A phenylalanine on a strand, beside the end of a helix, marked the binding site on the target, a glyoxalase from Hyphomicrobiales. Nothing here was measured; structures and binding outcomes alike were computed.

Target sequence: MHLDHVNIHAYDLTAARNFLMGLLGVKVGWRPSFGVPGDWLYLDSRAVIHTWLKTGERGLGWVDHIAFGPCGDPDKKRGESQRQGYTFTEAGLIDTNITQFFVYGPEGMKIELQCERTIDHAR

Starting binder, a 69-residue minibinder: MRFFLRVYDGDTLLHEIDKTGYRVDSKEPVMLDGKRYYEVIATDEYGQEMTTYISINNPNIRVEFVEEN

The two are predicted to dock like this:
């Protein structure tokens, strides 16, 4: 069993897509012809994020956050997040070399990135 | 005791950031790469630092520090 995807409901699909593409490097790809507007956002060959147009009254989503890792060098991720103007937190995970970033996007989106300074490998 | 940092655009809650267990060491507006931020630096009882960068380029942004039991 592995994380397959997360489904996100958003009032502004363009803002959601642009945030996730900018932060994670996901790409818009093929999506089945549903009766509701949305995007499938791919990391490599996998549609890891599915977005769905939200209508009606504003409500709380049930998803707290989505976590991705490894996310590379924490100093680089901090600089990228600052240049983009994101609201985010940065904190070390106790007893590890992991730095956790929580990046806050449109409509209450919260993305966790687990960064660590590792041996310089392309993995 | 719960401690939160709440970020609003006018009356709309945008973000709620849990700061429970942290002591705020500084909170200051800063300019980073041409973007305006409210920088909050906090430390827990183990000496671990949490830094929060709140984008304040929208002039309607306001930040509240809230304690809840």
């Amino acid at each position: 069993m592995h994380l397959d995807h997360v489904n996100i409901h958003a009032y502004d699909l363009t803002a959601a897509r642009n945030f996730l593409m900018g932060l994670l490097g996901v790409k818009v790809g093929w999506r089945p012809s549903f009766g509701v507007p949305g995007d499938w956002l791919y990391l490599d060959s996998r549609a890891v994020i599915h977005t769905w147009l939200k209508t009606g009254e504003r409500g709380l989503g049930w998803v707290d956050h989505i976590a991705f890792g490894p996310c590379g060098d924490p100093d680089k991720k901090r600089g990228e997040s600052q240049r983009q103007g994101y609201t985010f937190t940065e904190a070390g995970l106790i007893d590890t070399n992991i730095t956790q970033f929580f990046v806050y996007g449109p409509e209450g989106m919260k993305i966790e990135l687990q960064c660590e300074r590792t041996i310089d490998h392309a993995r | 005791m719960r401690f939160f940092l709440r970020v609003y655009d006018g009356d709309t809650l945008l973000h709620e950031i849990d700061k429970t267990g942290y002591r705020v060491d500084s909170k200051e507006p800063v300019m980073l790469d041409g973007k305006r931020y409210y920088e909050v630096i906090a430390t827990d009882e183990y000496g671990q630092e949490m830094t929060t960068y709140i984008s304040i380029n929208n002039p309607n942004i306001r930040v509240e520090f809230v304690e809840e039991n």

In the starting model, the binder's sixth strand paired with that target strand, binder T51 and Y53 making backbone hydrogen bonds to target E90 and F88. Binder H15 and I17 lay against target Y104, while binder L32, D33 and Y37 met the helix around target Q82 and R83.

## Round 1: T51R

Predicted binding after T51R was about the same, and the starting design remained the running best. Threonine and arginine made the same backbone hydrogen bond with target E90, and the longer side chain found no further partner.

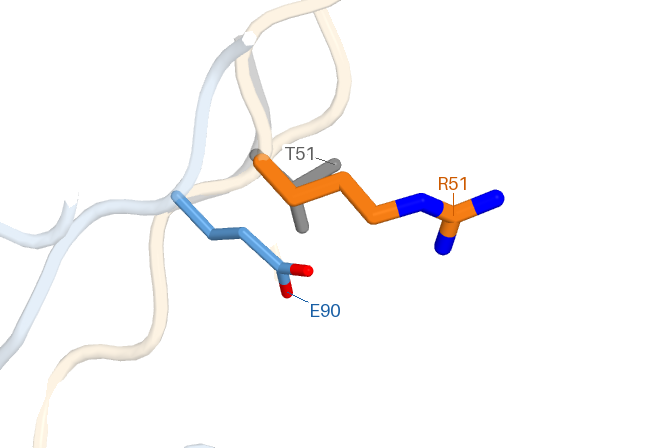
T51R beside target E90, with the old side chain in gray (overlaid on the new pose), the new one in orange and the target in blue. Only one of the repeated predictions is pictured each time, with dashes for its possible hydrogen bonds; the description keeps to bonds found in a majority of the models.

## Round 2: D33A

Under D33A, modelled affinity went up, and the edit was carried forward. The aspartate, in a binder loop, had rested on target R83 without a salt bridge; alanine touched both Q82 and R83. Binder K35 also reached R83, while binder Y46 left target I94. A small, neutral side chain may have settled more easily against the helix.

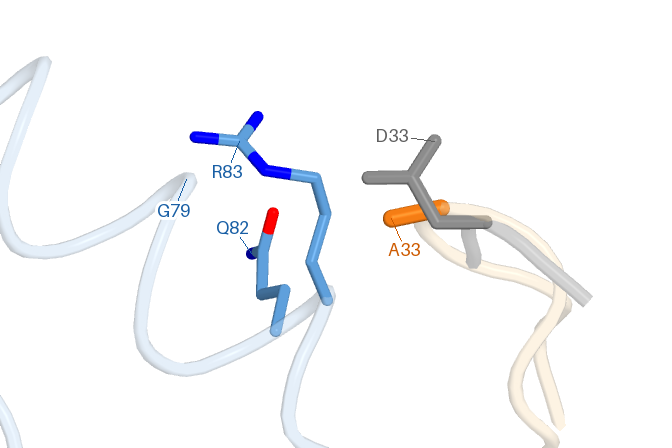
D33A with target G79, Q82 and R83.

## Round 3: M50E, I54V, S55P, V63I

The computed verdict on M50E, I54V, S55P and V63I was improved binding, and all four joined the running best. On the pairing strand, proline traded serine's hydrogen bonds to target G85 and T87 for packing across G85, Y86 and T87. Binder E50 kept target T89 but lost A91, V54 still grazed target T87, and I63 stayed outside the interface. Binder A33 and K35 lost their helix packing, though K35 gained a hydrogen bond to the target R83 backbone. Proline's fit plausibly helped, but no edit was isolated.

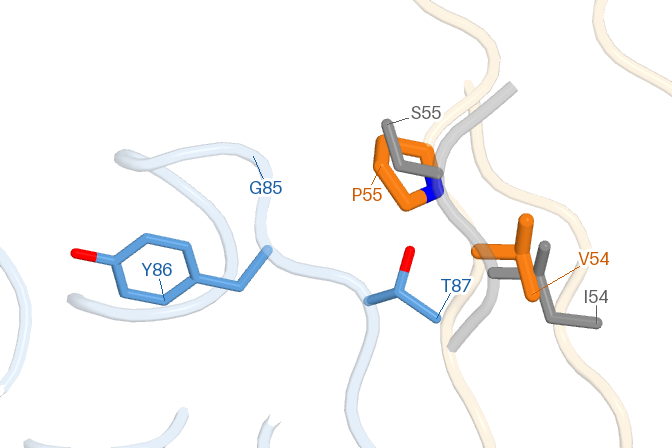
S55P and I54V with target G85, Y86 and T87.

## Round 4: I17W, T52I, Y53L, P55L

Prediction placed I17W, T52I, Y53L and P55L about level with the running best, so none was kept. Tryptophan added contact with target T89 and a hydrogen bond to Y104, whereas isoleucine lost threonine's hydrogen bond to T89. Binder L53 retained target F88, and binder L55 lost target Y86 but made a backbone hydrogen bond to T87. Gains and losses may have cancelled.

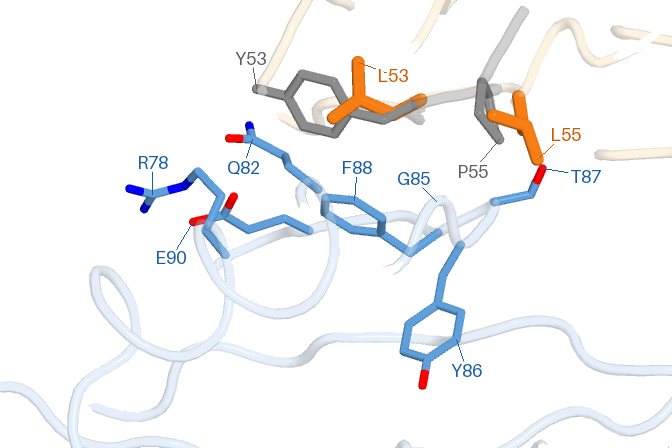
Y53L and P55L with target residues including G85, Y86, T87 and F88.

## Round 5: Q48L, E49R

Expected binding after Q48L and E49R was essentially unchanged, and both were set aside. Leucine lay against target I94 as glutamine had. Binder position 49 only skimmed target A91 with either charge, probably too lightly to matter.

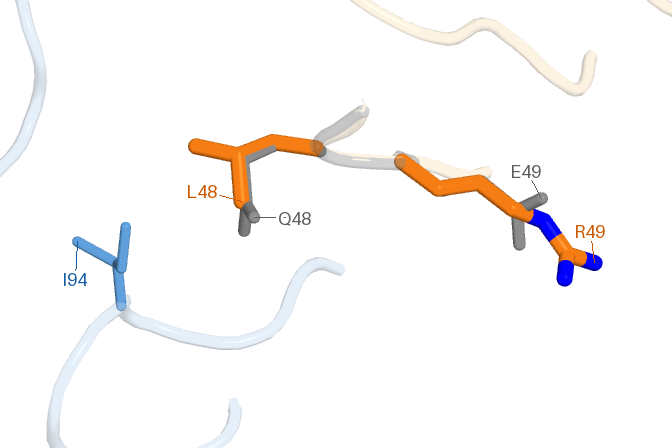
Q48L and E49R near target I94, with the old binder overlaid on the new pose.

## Round 6: Q48F, E50D, Y53R, V54T

Under Q48F, E50D, Y53R and V54T, predicted affinity went down, and the set was dropped. Arginine kept target F88 and formed a salt bridge with E90, but came near the target's positive R78. Phenylalanine loosened the contact with target I94, while binder D50 and T54 kept their predecessors' contacts. Repulsion or poorer packing could have contributed.

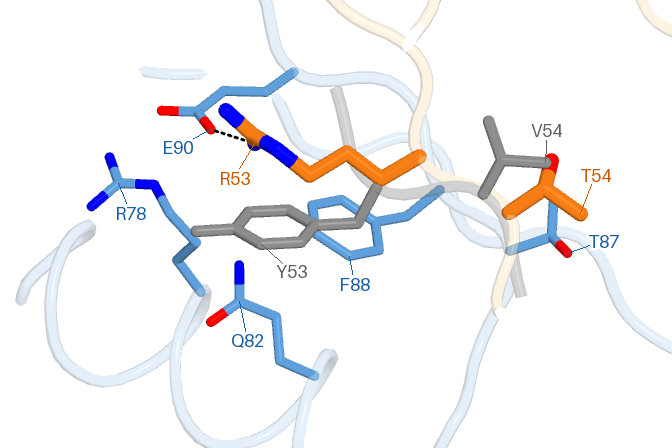
Y53R and V54T with target R78, Q82, T87, F88 and E90.

## Round 7: H15Q, A33N, E45D, Q48S

The modelled verdict on H15Q, A33N, E45D and Q48S was worsened binding, so the running best stood. Histidine, on the binder's second strand, had spanned target T87, Y104 and G105; glutamine reached only Y104. Serine lost target I94, and binder D45 made no lasting contact. Asparagine's new hydrogen bond to target Q82 apparently did not compensate.

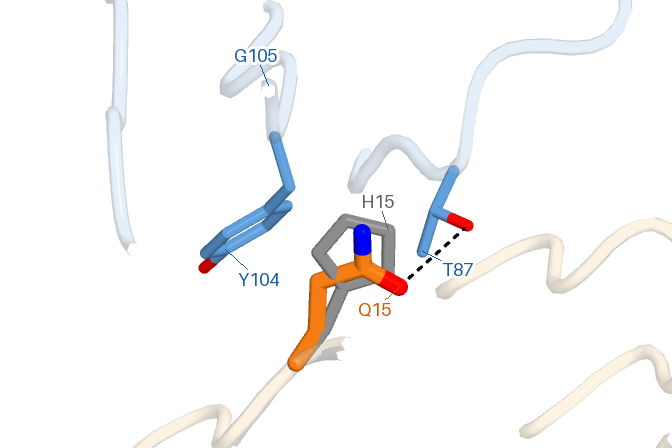
H15Q with target T87, Y104 and G105.

## Round 8: Y37W

Y37W was computed to bind about as well as the running best and was not adopted. On the binder's fifth strand, tryptophan gave up tyrosine's hydrogen bond to the target Q82 backbone while spreading onto G85 and F88. Broader packing seemed to offset the lost bond.

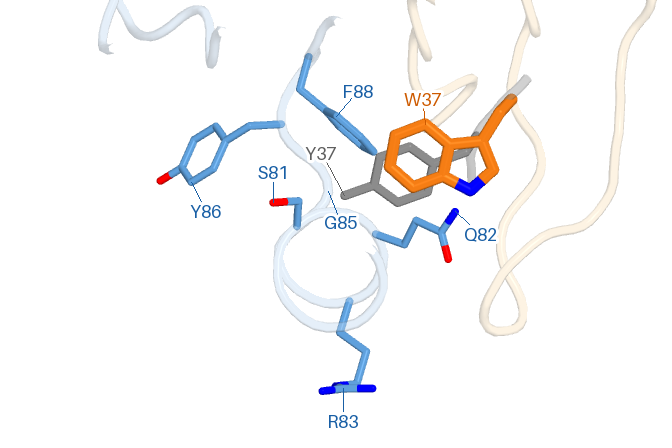
Y37W with target residues including Q82, G85 and F88.

## Round 9: T51E

Predicted binding after T51E was weaker, and threonine stayed. The backbone hydrogen bond survived, but the new carboxylate sat close to that of target E90. Repulsion was the likely cause, consistent with arginine having been tolerated here.

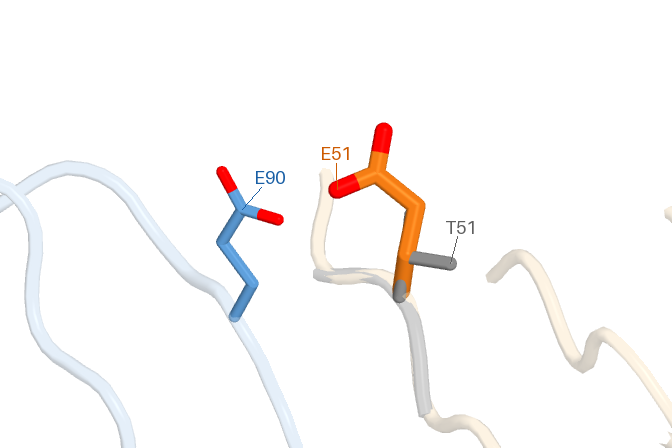
T51E beside target E90.

## Round 10: H15L, T52Y

Under H15L and T52Y, modelled affinity fell sharply, and both were discarded. Leucine held target Y104 but lost T87 and G105, and binder I17 came away from Y104. Tyrosine still touched target T89 without threonine's hydrogen bond. Either edit, or both, could have driven the fall.

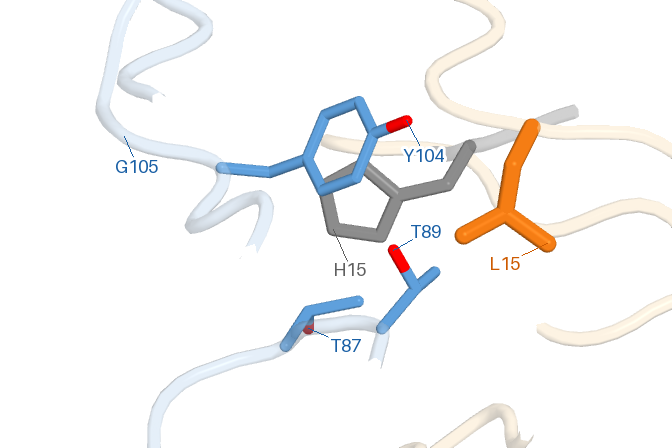
H15L with target T87, T89, Y104 and G105.

## Round 11: H15S

For H15S alone, the computed verdict was worsened binding, and histidine was retained. Serine only brushed target Y104 and no longer reached T87 or G105. This isolated the position and suggested that the imidazole ring filled a space between the target's strands that a short side chain could not.

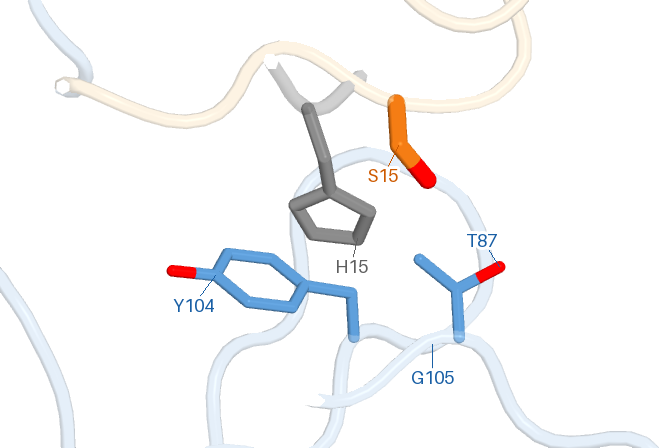
H15S with target T87, Y104 and G105.

## Round 12: E16W, Y53F

Prediction put E16W with Y53F below the running best, and neither was kept. Phenylalanine preserved tyrosine's backbone bond and packing with target F88. Tryptophan, replacing a residue with no lasting contact, merely grazed target R58. The contacts did not explain the decline.

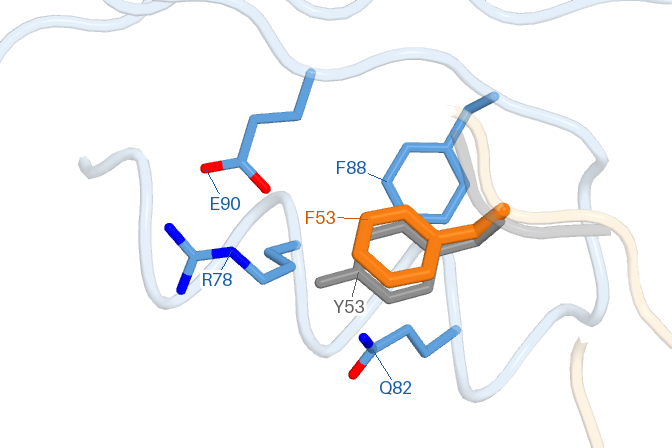
Y53F with target R78, Q82, F88 and E90.

## Round 13: E16I, I17T, Y37W, T51Y

Expected binding after E16I, I17T, Y37W and T51Y was far weaker, and the set was dropped. Threonine lost isoleucine's contact with target Y104, and its neighbours shifted: binder L14 met Y104, while binder H15 left target T87, touched T89 and hydrogen-bonded to Y104. Binder I16 stayed clear of the target, and Y51 kept its backbone bond. Since Y37W alone had been tolerated, the disturbed second strand was a plausible, unproven cause.

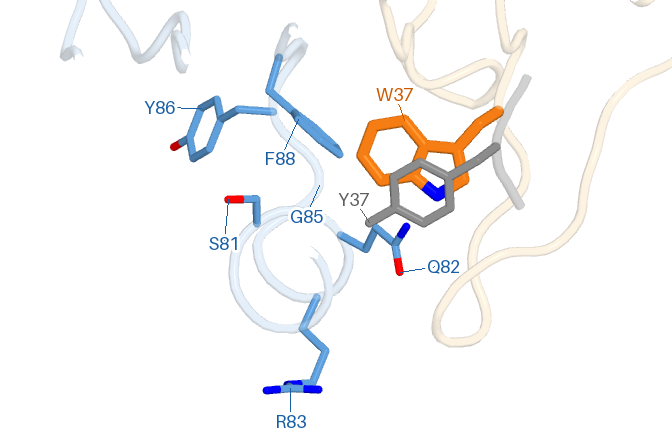
Y37W with target residues including Q82, G85, Y86 and F88.

## Round 14: T51N, Y53E

Under T51N and Y53E, predicted affinity held roughly steady, leaving the running best in place. Both backbone bonds persisted, and glutamate kept contact with target F88 while adding packing and a hydrogen bond to Q82. An aromatic ring at binder position 53 thus appeared dispensable in this combination.

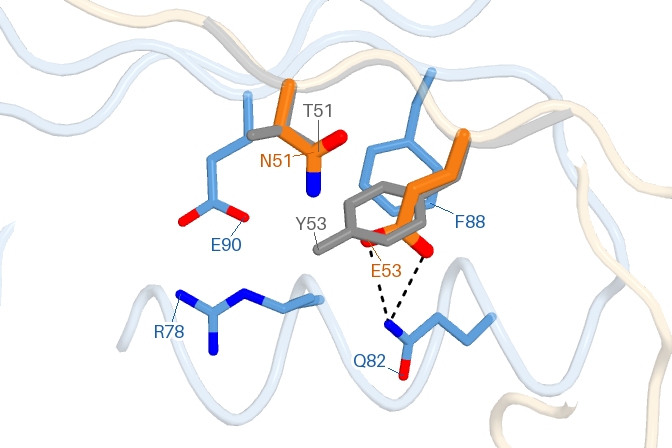
Y53E and T51N with target R78, Q82, F88 and E90.

## Round 15: H15N, K35F, Y53F, P55Q

The modelled verdict on H15N, K35F, Y53F and P55Q was much worse binding, and all were discarded. Asparagine kept only target Y104, and binder F35 lost lysine's hydrogen bond to the target R83 backbone. Glutamine gave up proline's packing on target Y86 and T87 for a backbone bond to T87, while binder F53 retained target F88. Several losses may have added up.

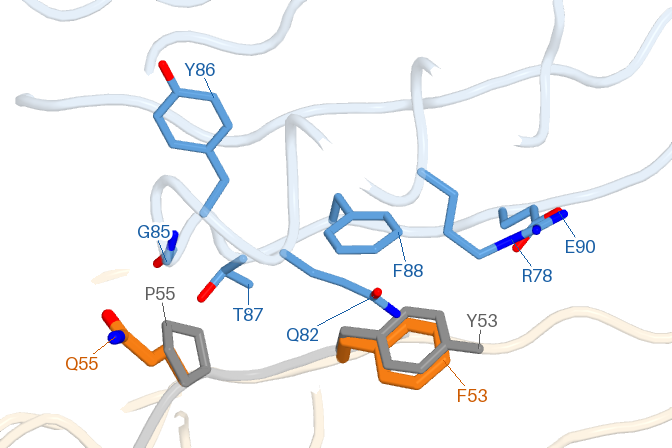
Y53F and P55Q with target residues including G85, Y86, T87 and F88.

## Round 16: M1Q, D44S

Prediction placed M1Q with D44S above the running best, and both were carried forward. Neither position, at the binder's N-terminus and on its fifth strand, held a target contact before or after. Elsewhere, binder A33 returned to target Q82 and R83, and binder K35 exchanged its hydrogen bond to R83 for packing. Similar shifts had accompanied the decline in round 10, so the gain remained unexplained.

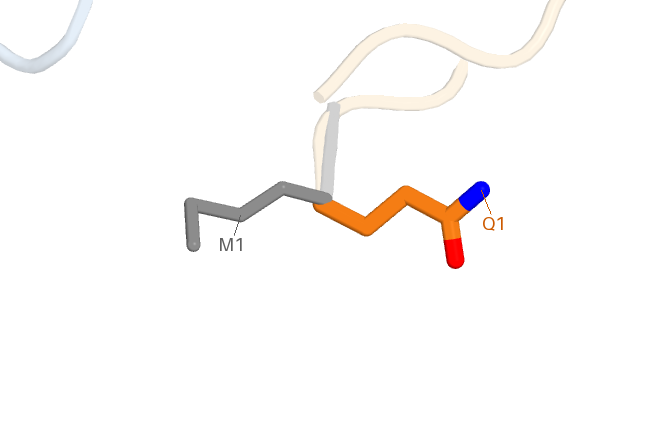
M1Q, with the old binder overlaid on the new pose and no target residue near enough to draw.

## Round 17: L32K

Computed binding after L32K was about the same, and leucine stayed. From the binder's fourth strand, both residues leaned on target Q82, with lysine's aliphatic stem presumably standing in for leucine.

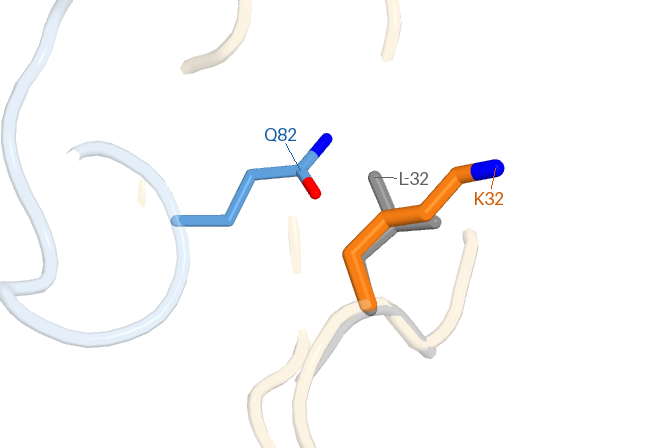
L32K beside target Q82.

## Round 18: R2K, F3L, L32P, Y53N

Under R2K, F3L, L32P and Y53N, predicted affinity went down, and none was kept. Lysine lost arginine's hydrogen bond to the target T55 backbone, while binder position 3 remained outside the interface. Proline lost target Q82, and binder A33 and K35 also came off the helix, perhaps because proline distorted the strand. Asparagine kept target F88 and hydrogen-bonded to Q82, apparently without making up the difference.

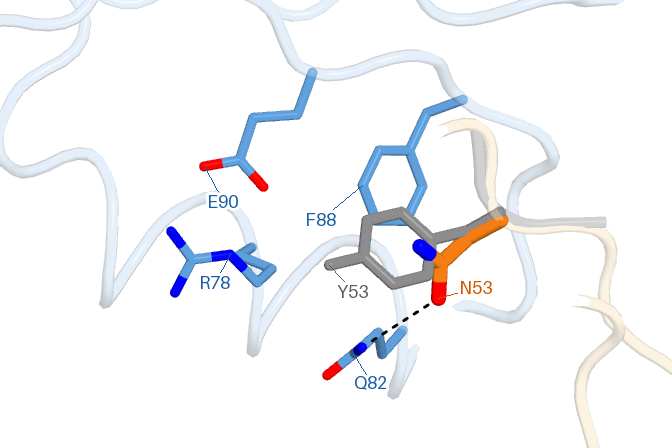
Y53N with target R78, Q82, F88 and E90.

## The final design and what the target favored

The overall best came from round 16 and carried M1Q, D33A, D44S, M50E, I54V, S55P and V63I. It was predicted to bind far better than the start, with moderate confidence in the modelled interface.

Final sequence: QRFFLRVYDGDTLLHEIDKTGYRVDSKEPVMLAGKRYYEVIATSEYGQEETTYVPINNPNIRIEFVEEN

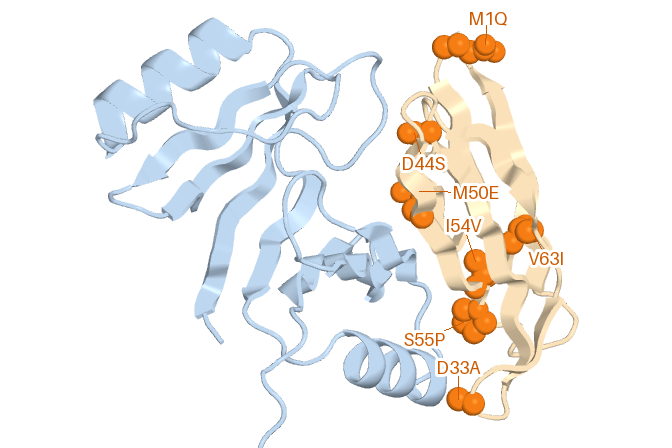
The whole final complex, with the target in pale blue, the binder in pale orange and side chains that differ from the start as orange spheres.

The predictions favored a strand paired through binder positions 51 and 53 with target E90 and F88, supported by packing on either side. Position 51 tolerated threonine, arginine or asparagine, and position 53 tyrosine or, alongside other edits, leucine or glutamate. Binder T52 supplied a hydrogen bond to target T89, and binder P55 covered target G85 to T87, though neither was tested alone.

Near target Y104, the models preferred histidine at binder position 15 and, less certainly, a bulky hydrophobic residue at 17. At the helix, they favored alanine over aspartate at binder position 33 and accepted a long aliphatic stem at 32 and tyrosine or tryptophan at 37. The clearest things to avoid were a negative charge at 51 and replacing H15. Designs with proline at 32, threonine at 17, or arginine, phenylalanine or asparagine at 53 were also predicted to bind less well, but each carried other edits.